The target is a DUF2750 domain-containing protein from Bacillales.

Target sequence: MKFIKKFVNKYFSNDMDIFADRLGYCTWSEAKADTFHIFIQPPDLDWYITKLPDNSWAVWNEEGYSPFAFQIFPTWYEAIRTLRNVFEEGNIPEEYWGPEGYENGDDPFSKLPDKSKKIKF

Starting nanobody binder, numbered sequentially along the chain: EVQLVESGGGVVQPGGSLRLSCAASGFNIKYFAMYWYRQAAGIERELIATISKSGRTFYVDSVKGRFTISRDNSENTMYLQMNSLRAEDTGLYYCARLRFTPDFGFYWGQGTLVTVSS

The predicted pose of the binder on its target:
Amino acid sequence: MKFIKKFVNKYFSNDMDIFADRLGYCTWSEAKADTFHIFIQPPDLDWYITKLPDNSWAVWNEEGYSPFAFQIFPTWYEAIRTLRNVFEEGNIPEEYWGPEGYENGDDPFSKLPDKSKKIKF
Amino acid sequence: EVQLVESGGGVVQPGGSLRLSCAASGFNIKYFAMYWYRQAAGIERELIATISKSGRTFYVDSVKGRFTISRDNSENTMYLQMNSLRAEDTGLYYCARLRFTPDFGFYWGQGTLVTVSS
């Protein structure tokens, strides 16, 4: 009885797993692996694009509370352009722009991101 | 629905002070970054101050040390305390919040006019 209650509470206690489910992932750990940080709206609002299992792309940030709002785009290029337009509308200093998933010299407006490149130091 | 209403603008001499308010409705400001922008005649709106949902602040160099952004979550209201006002601070002052639907953009208030004249 206690074991079963613990198990059920474990499954329903993680709001980020609920957000991941809305994106089409089983867990946040899986969704996070396909999530790319794009820019900071200062001082500390992070903007992301997540590749979805159906090969579409979700744009979101951490405004509000989980499960967060997001918008889906059919291509990376539409998603990243949308975020560039938000960045420019907000008149944000260029040093806050830094899409993940690229090597030095790559152009995120002409090349898909690579999640293996998110681990760079 | 999301609404932002600015108040507290007026005419002040250089070196004076004003306190602007932004009353928010349709959402709880404690969960959102809130922004102050200003627009002088003939110029694009410029970001001047931000308060994050965690309470961290950001200021552009032209107002740093003179302006203070704050909020009162219990009154759902953001403030901008403006001290040591200069003629170049004259303009329309807007509060803003990010908009998520139907597309990404901003909610804007109507603006409150600040005139700094000698």
């Amino acid at each position: 009885m206690k074991f079963i209650k613990k198990f059920v509470n474990k499954y329903f206690s993680n709001d980020m797993d609920i957000f991941a489910d809305r994106l089409g992932y089983c867990t946040w750990s899986e969704a996070k692996a396909d999530t790319f940080h794009i820019f900071i709206q200062p001082p500390d609002l992070d903007w992301y694009i997540t590749k979805l299992p159906d090969n579409s792309w979700a744009v979101w940030n951490e405004e509000g509370y989980s499960p967060f709002a997001f918008q889906i785009f059919p291509t990376w290029y539409e998603a990243i352009r949308t975020l560039r337009n938000v960045f420019e509308e907000g008149n944000i200093p260029e040093e806050y722009w830094g899409p993940e998933g690229y090597e030095n010299g790559d152009d995120p407006f002409s090349k898909l991101p690579d999640k293996s490149k998110k681990i760079k130091f | 629905e999301v609404q932002l209403v600015e108040s507290g603008g007026g005419v002040v001499q250089p070196g004076g002070s004003l306190r602007l308010s932004c009353a928010a409705s349709g959402f709880n400001i404690k969960y959102f970054a809130m922004y102050w922008y200003r627009q002088a005649a003939g110029i694009e709106r410029e970001l001047i101050a931000t308060i994050s949902k965690s309470g961290r602040t950001f200021y552009v160099d032209s107002v740093k040390g003179r302006f203070t952004i704050s909020r009162d979550n219990s009154e759902n209201t953001m403030y901008l305390q403006m001290n040591s006002l200069r003629a170049e601070d004259t303009g329309l002052y807007y509060c803003a919040r990010l908009r998520f639907t139907p597309d990404f953009g901003f909610y804007w208030g109507q603006g409150t006019l600040v005139t700094v004249s000698s």

All structures and binding outcomes here are computed estimates, and none has been measured.

## Mutant 1: D103T/F104V

Problem: Is D103T/F104V predicted to bind less well than the starting nanobody, our first working design?

Solution: No, about as well. In CDR3, V104 loses phenylalanine's contact with target V59 but still reaches target W47, Q71, T82 and V86, so a smaller hydrophobe seems adequate. Position 103 only grazes target Q71 either way. A tie leaves the working design unchanged.

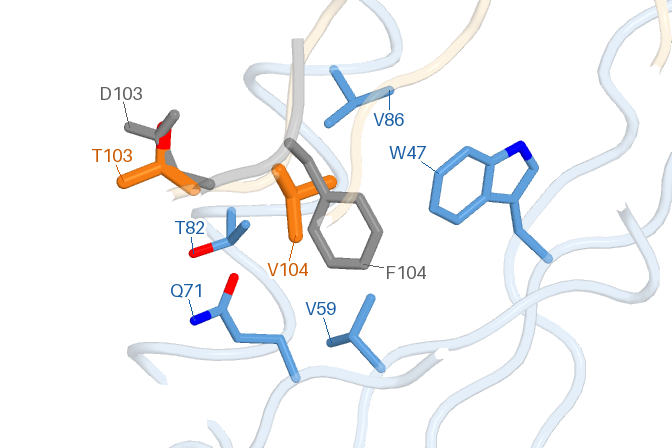
D103T/F104V, with old side chains in gray, new ones in orange, and target W47, V59, Q71, T82 and V86 in blue. Here and below, any dashes link polar atoms that lie close in one sampled model; the text counts only contacts that most of the models share.

## Mutant 2: D103G/F106I

Problem: How is D103G/F106I expected to bind relative to the working design?

Solution: Likely comparably. In CDR3, I106 still rests against target E89 but gives up target G90, while position 103 stays peripheral. Binder F100 picks up target W60 and F70, which may offset the loss.

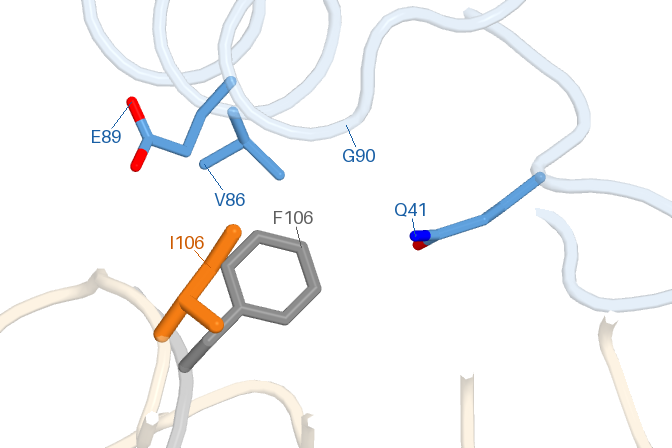
F106I beside target Q41, V86, E89 and G90.

## Mutant 3: Y31R

Problem: With Y31R, is predicted binding tightened or loosened?

Solution: Seemingly neither. This CDR1 residue stops packing against target G64 but keeps its contact with target Y65. Its backbone hydrogen bond to target G64, which needs no particular side chain, also survives.

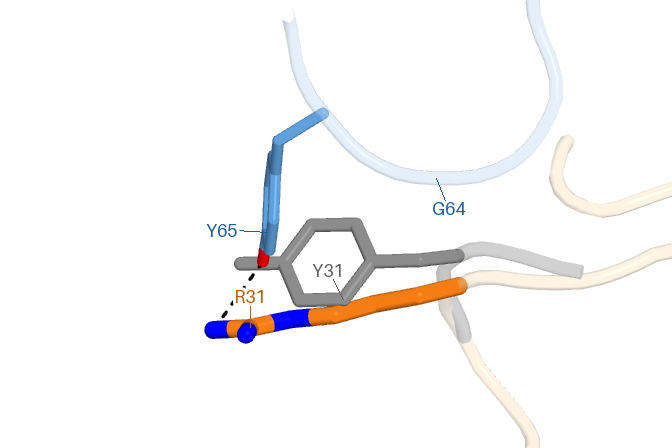
Y31R beside target G64 and Y65.

## Mutant 4: Y35D

Problem: Should we expect Y35D to bind worse than the working design?

Solution: Yes, far worse. Y35 in CDR1 both packs against and hydrogen-bonds to target Q41, whereas the mutant cannot be reliably placed on the target. Aspartate is probably too short for the job, and its charge may be unwelcome on this acidic surface.

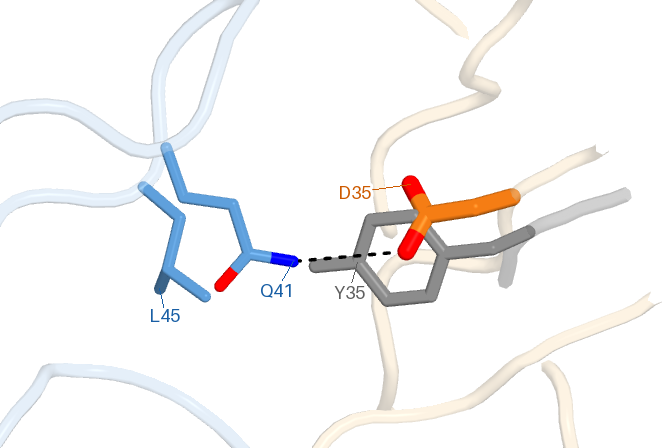
Y35D with target Q41 and L45.

## Mutant 5: D103Y

Problem: What does D103Y do to the modelled strength of the complex?

Solution: Nothing notable. Tyrosine, like aspartate, only brushes target Q71, so the added ring finds little to pack against.

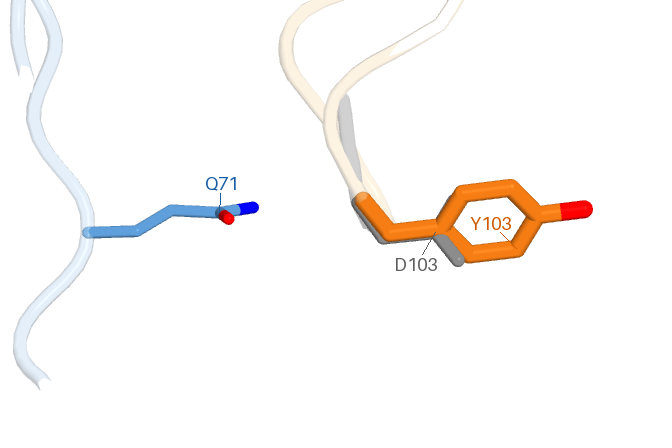
D103Y near target Q71.

## Mutant 6: G105H

Problem: Quick check on G105H: predicted gain, loss, or wash?

Solution: A wash. This CDR3 position skims target E89 with or without a side chain. Nearby, binder F100 gains target W60 and binder L98 loses target Q41.

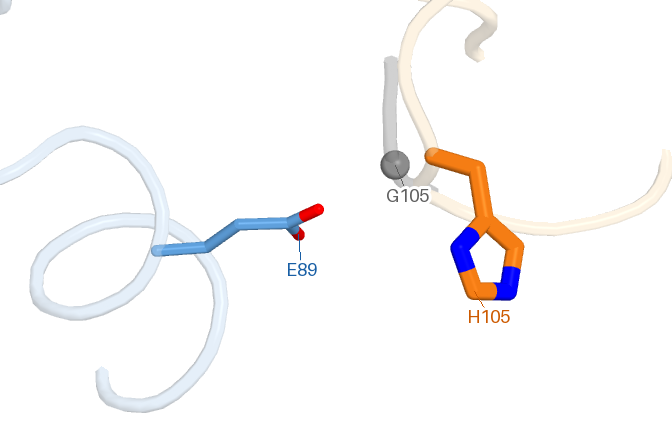
G105H near target E89.

## Mutant 7: Y31E

Problem: Is Y31E computed to bind less well than the working design?

Solution: No, about as well. E31 keeps the contact with target Y65 but loses both the packing and the backbone hydrogen bond with target G64, suggesting that those contribute little.

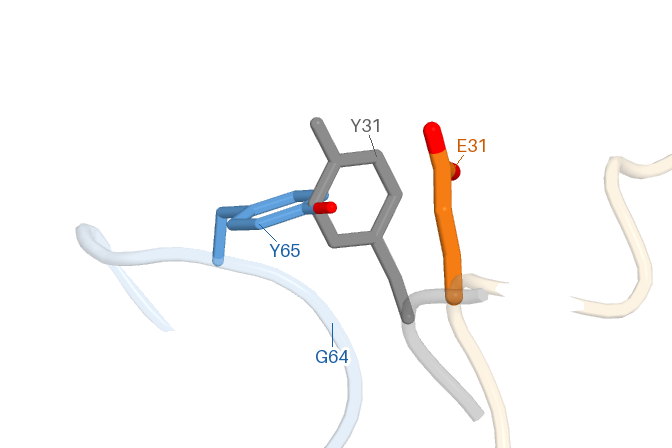
Y31E beside target G64 and Y65.

## Mutant 8: L98F/F100G

Problem: What is the expected binding outcome of L98F/F100G?

Solution: Likely impaired. In CDR3, F98 keeps target Q41 and W47 and trades target E63 for V86. G100 loses the packing against target N61, E63 and A69, along with a backbone hydrogen bond to target Q71. Emptying position 100 is a plausible cause, but neither substitution is tested alone.

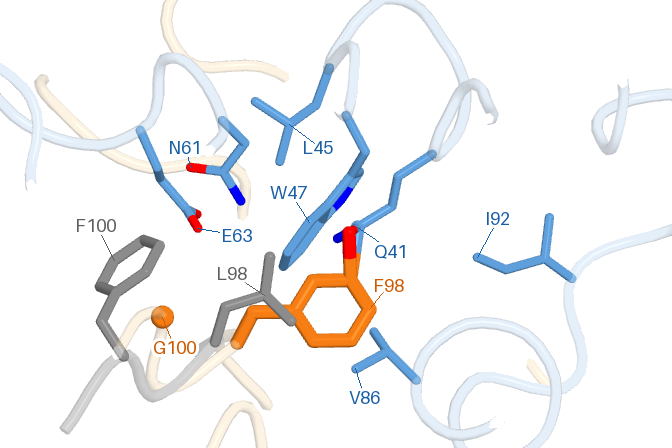
L98F/F100G among target Q41, W47, N61, E63 and V86.

## Mutant 9: F58G

Problem: Does F58G tighten or loosen modelled binding?

Solution: Neither, by the look of it. The CDR2 ring lies against target P42 and P43, and glycine makes no lasting contact. Binder T50 now reaches target P42, perhaps compensating.

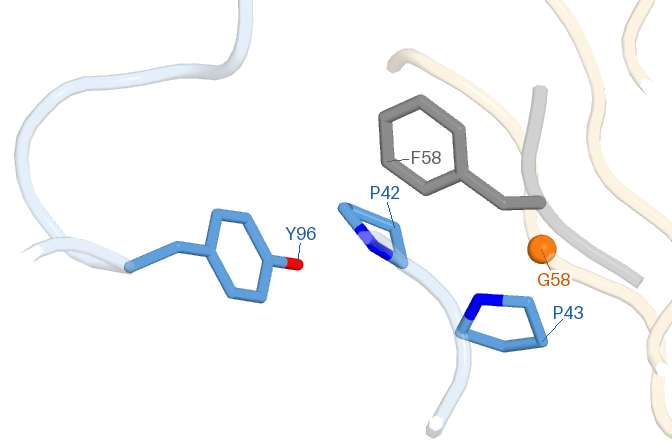
F58G beside target P42, P43 and Y96.

## Mutant 10: F32N

Problem: Would F32N be expected to bind worse than the working design?

Solution: No, about the same. In CDR1, N32 holds on to target E63, but both it and binder Y31 let go of target G64. Binder K53 packs there instead, so the loops appear able to redistribute their contacts.

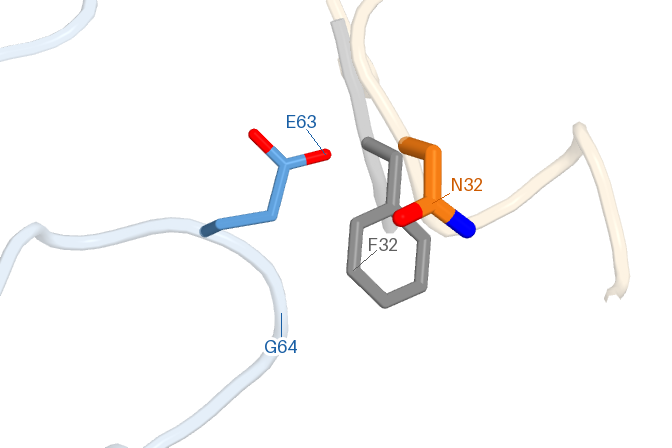
F32N beside target E63 and G64.

## Mutant 11: F100H

Problem: What does F100H do to the predicted strength of the complex?

Solution: It strengthens it. Phenylalanine packs against target N61, E63 and A69. Histidine exchanges that packing for a hydrogen bond to target E63 and keeps the backbone bond to target Q71. A ring that donates a hydrogen bond probably suits the carboxylate better than a nonpolar one. F100H enters the working design.

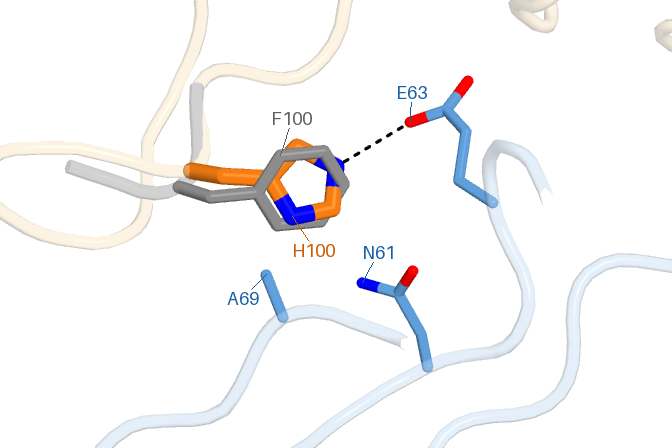
F100H among target N61, E63 and A69.

## Mutant 12: F58V

Problem: Is F58V a computed gain, loss, or wash?

Solution: A wash. In the current working design, F58 touches target P42, P43 and Y96, of which valine keeps only P43. As with glycine, the ring looks dispensable.

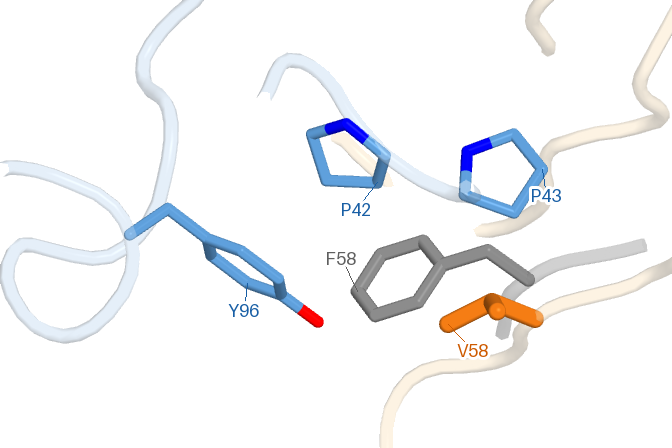
F58V beside target P42, P43 and Y96.

## Mutant 13: G105N

Problem: Is G105N predicted to bind less well than the working design?

Solution: Yes, much less well. N105 loses glycine's glancing contact with target E89, and neighbouring binder F106 comes away from target E89 and G90. Asparagine may reshape the loop. Histidine is tolerated here in the starting design, though, so glycine is not a general requirement, and the contacts do not explain the difference.

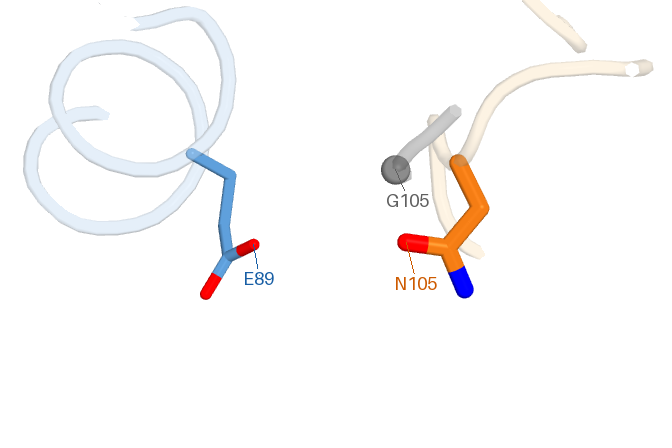
G105N near target E89.

## Mutant 14: R56A/F106T

Problem: How is R56A/F106T expected to fare against the working design?

Solution: Binding is likely severely impaired. The pair removes a CDR2 salt bridge to target D44 and the CDR3 ring that covers target E89 and G90, and no dependable bound arrangement emerges. Either loss, or both, could be responsible.

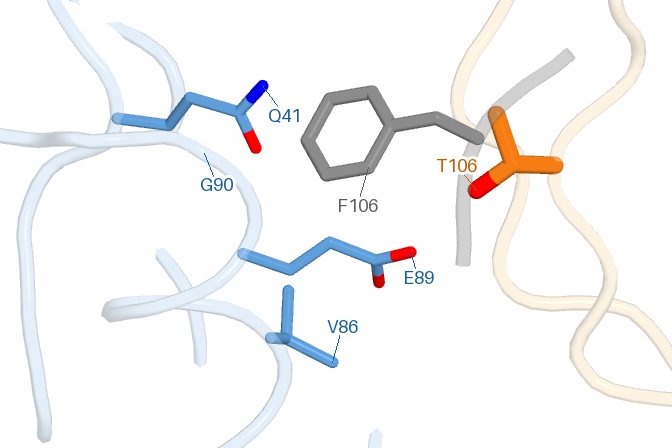
F106T with target Q41, V86, E89 and G90.

## Mutant 15: F104T

Problem: With F104T, is computed binding tightened or loosened?

Solution: Greatly loosened, by the look of it. F104 lies against target W47, V59, Q71 and V86. Threonine touches target W47, T82 and V86 and hydrogen-bonds to target Q71, while binder H100 loses its backbone bond to that glutamine. Similarly sized valine is tolerated in mutant 1, albeit on an earlier background, so the trouble may be a hydroxyl in a largely hydrophobic patch.

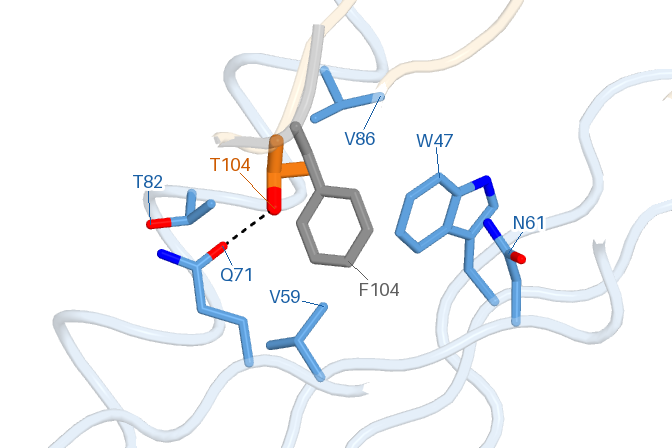
F104T among target W47, V59, Q71, T82 and V86.

## Mutant 16: D103S

Problem: Should we expect weaker binding from D103S?

Solution: No, about the same. Serine has the same marginal contact with target Q71 as aspartate, and removing the charge seems to matter little.

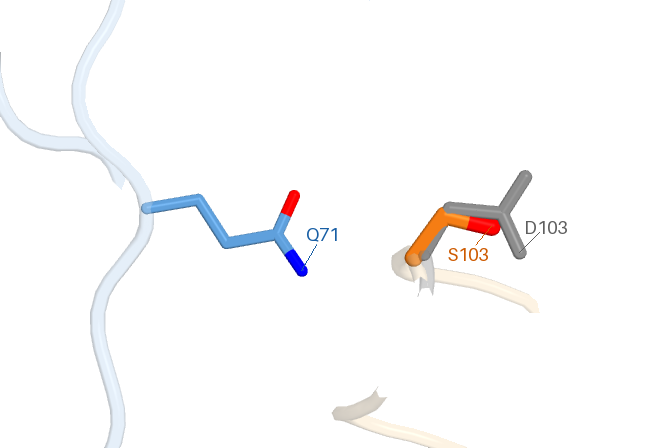
D103S near target Q71.

## Mutant 17: A33S

Problem: How does A33S affect the modelled strength of the complex?

Solution: It strengthens it. This CDR1 position already hydrogen-bonds to target E63 through its backbone. Serine keeps that bond and adds one from its hydroxyl, which probably secures the carboxylate with very little extra bulk. A33S joins F100H in the working design.

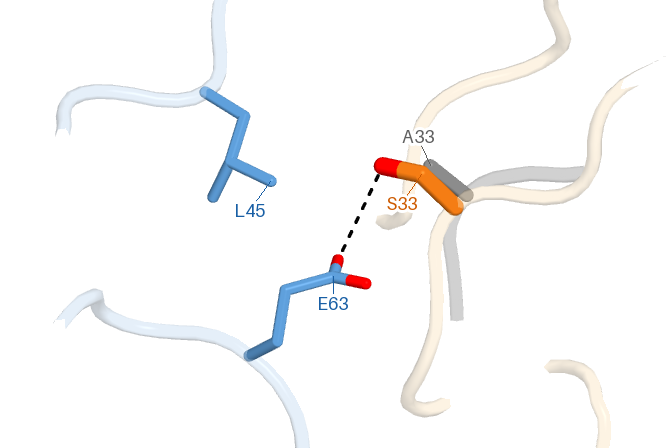
A33S beside target L45 and E63.

## Mutant 18: T57Y/D103P

Problem: Quick check on T57Y/D103P: predicted gain, loss, or wash?

Solution: A gain, though direct contacts do not explain it. Position 57 in CDR2 only grazes target P43 before and after, and position 103 holds no stable contact in either form.

Elsewhere, binder T101 and P102 gain packing against target A69 and Q71 respectively, binder H100's hydrogen bond to target N61 becomes a backbone one, and binder Y31 releases target G64. Proline may favor a useful CDR3 shape, but neither substitution can be credited alone. Both are carried forward.

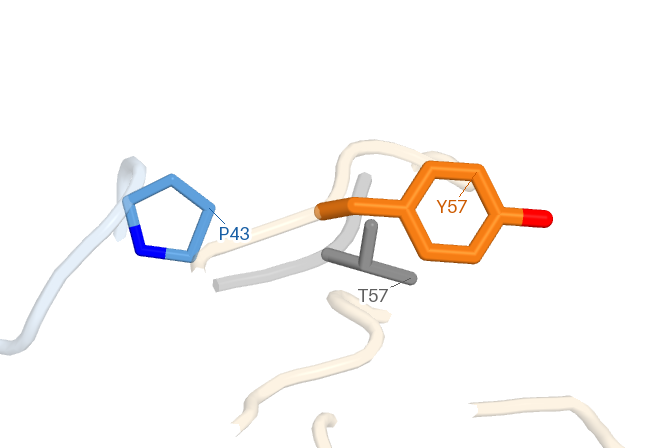
T57Y near target P43.

## Mutant 19: H100W

Problem: Is H100W predicted to bind less well than the working design?

Solution: Yes, less well. Tryptophan abandons histidine's contacts with target N61 and E63. It reaches target W47, V59, Q71, F73, T82, L83 and V86, hydrogen-bonding to V59 and Q71 as well. Meanwhile, binder Y35 stops packing against target Q41, binder L98 leaves target E63, and binder T50 loses its bond to target P42. The big ring enters a patch that binder F104 already serves, and the disruption elsewhere seems to outweigh its new contacts.

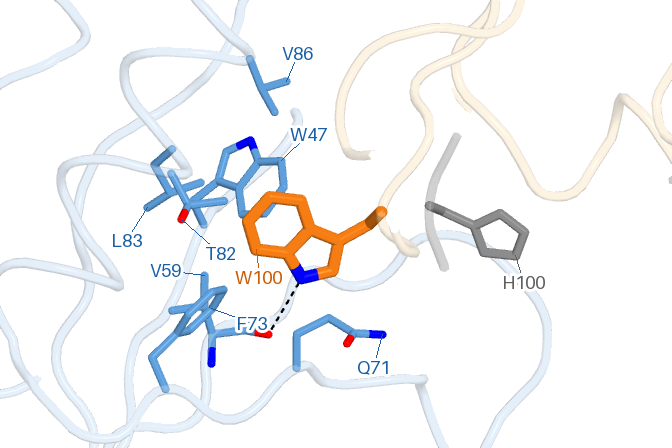
H100W among target W47, V59, Q71, F73, T82, L83 and V86.

## The best design and what the target wants

The best design carries A33S/T57Y/F100H/D103P. It is predicted to bind far better than the start, with a confidently modelled interface.

Final sequence: EVQLVESGGGVVQPGGSLRLSCAASGFNIKYFSMYWYRQAAGIERELIATISKSGRYFYVDSVKGRFTISRDNSENTMYLQMNSLRAEDTGLYYCARLRHTPPFGFYWGQGTLVTVSS

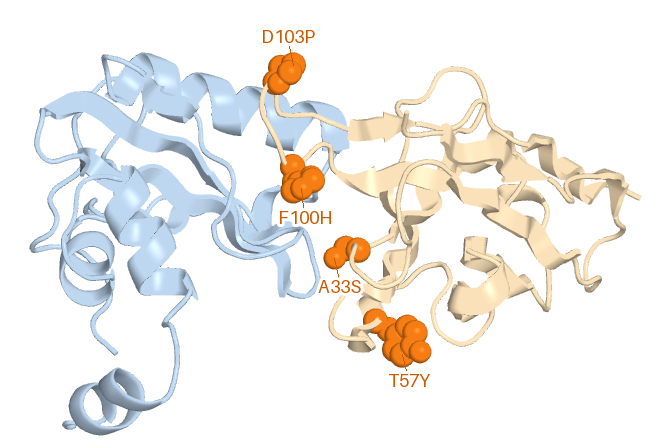
The final complex, with the target in pale blue, the binder in pale orange and side chains that differ from the start as orange spheres.

The predictions favor compact hydrogen-bonding residues around target E63: serine at binder position 33 and histidine at 100. In the final model, S33 bonds to that glutamate through both backbone and side chain, while H100 packs against it and makes a backbone bond to target N61. Tryptophan at 100 fares worse despite touching more of the target.

They also favor tyrosine at binder position 35 against target Q41, and a hydrophobic side chain at 104 against target W47 and V59. Binder F106 over target E89 and G90 looks worth keeping, although isoleucine is tolerated and the evidence comes from paired or neighbouring substitutions. Binder positions 31, 32, 58 and 103 are permissive, and Y57 with P103 is favored as a pair.

The substitutions to avoid most, by predicted binding, are Y35D, F104T, G105N and the pair R56A/F106T, followed by H100W and the pair L98F/F100G.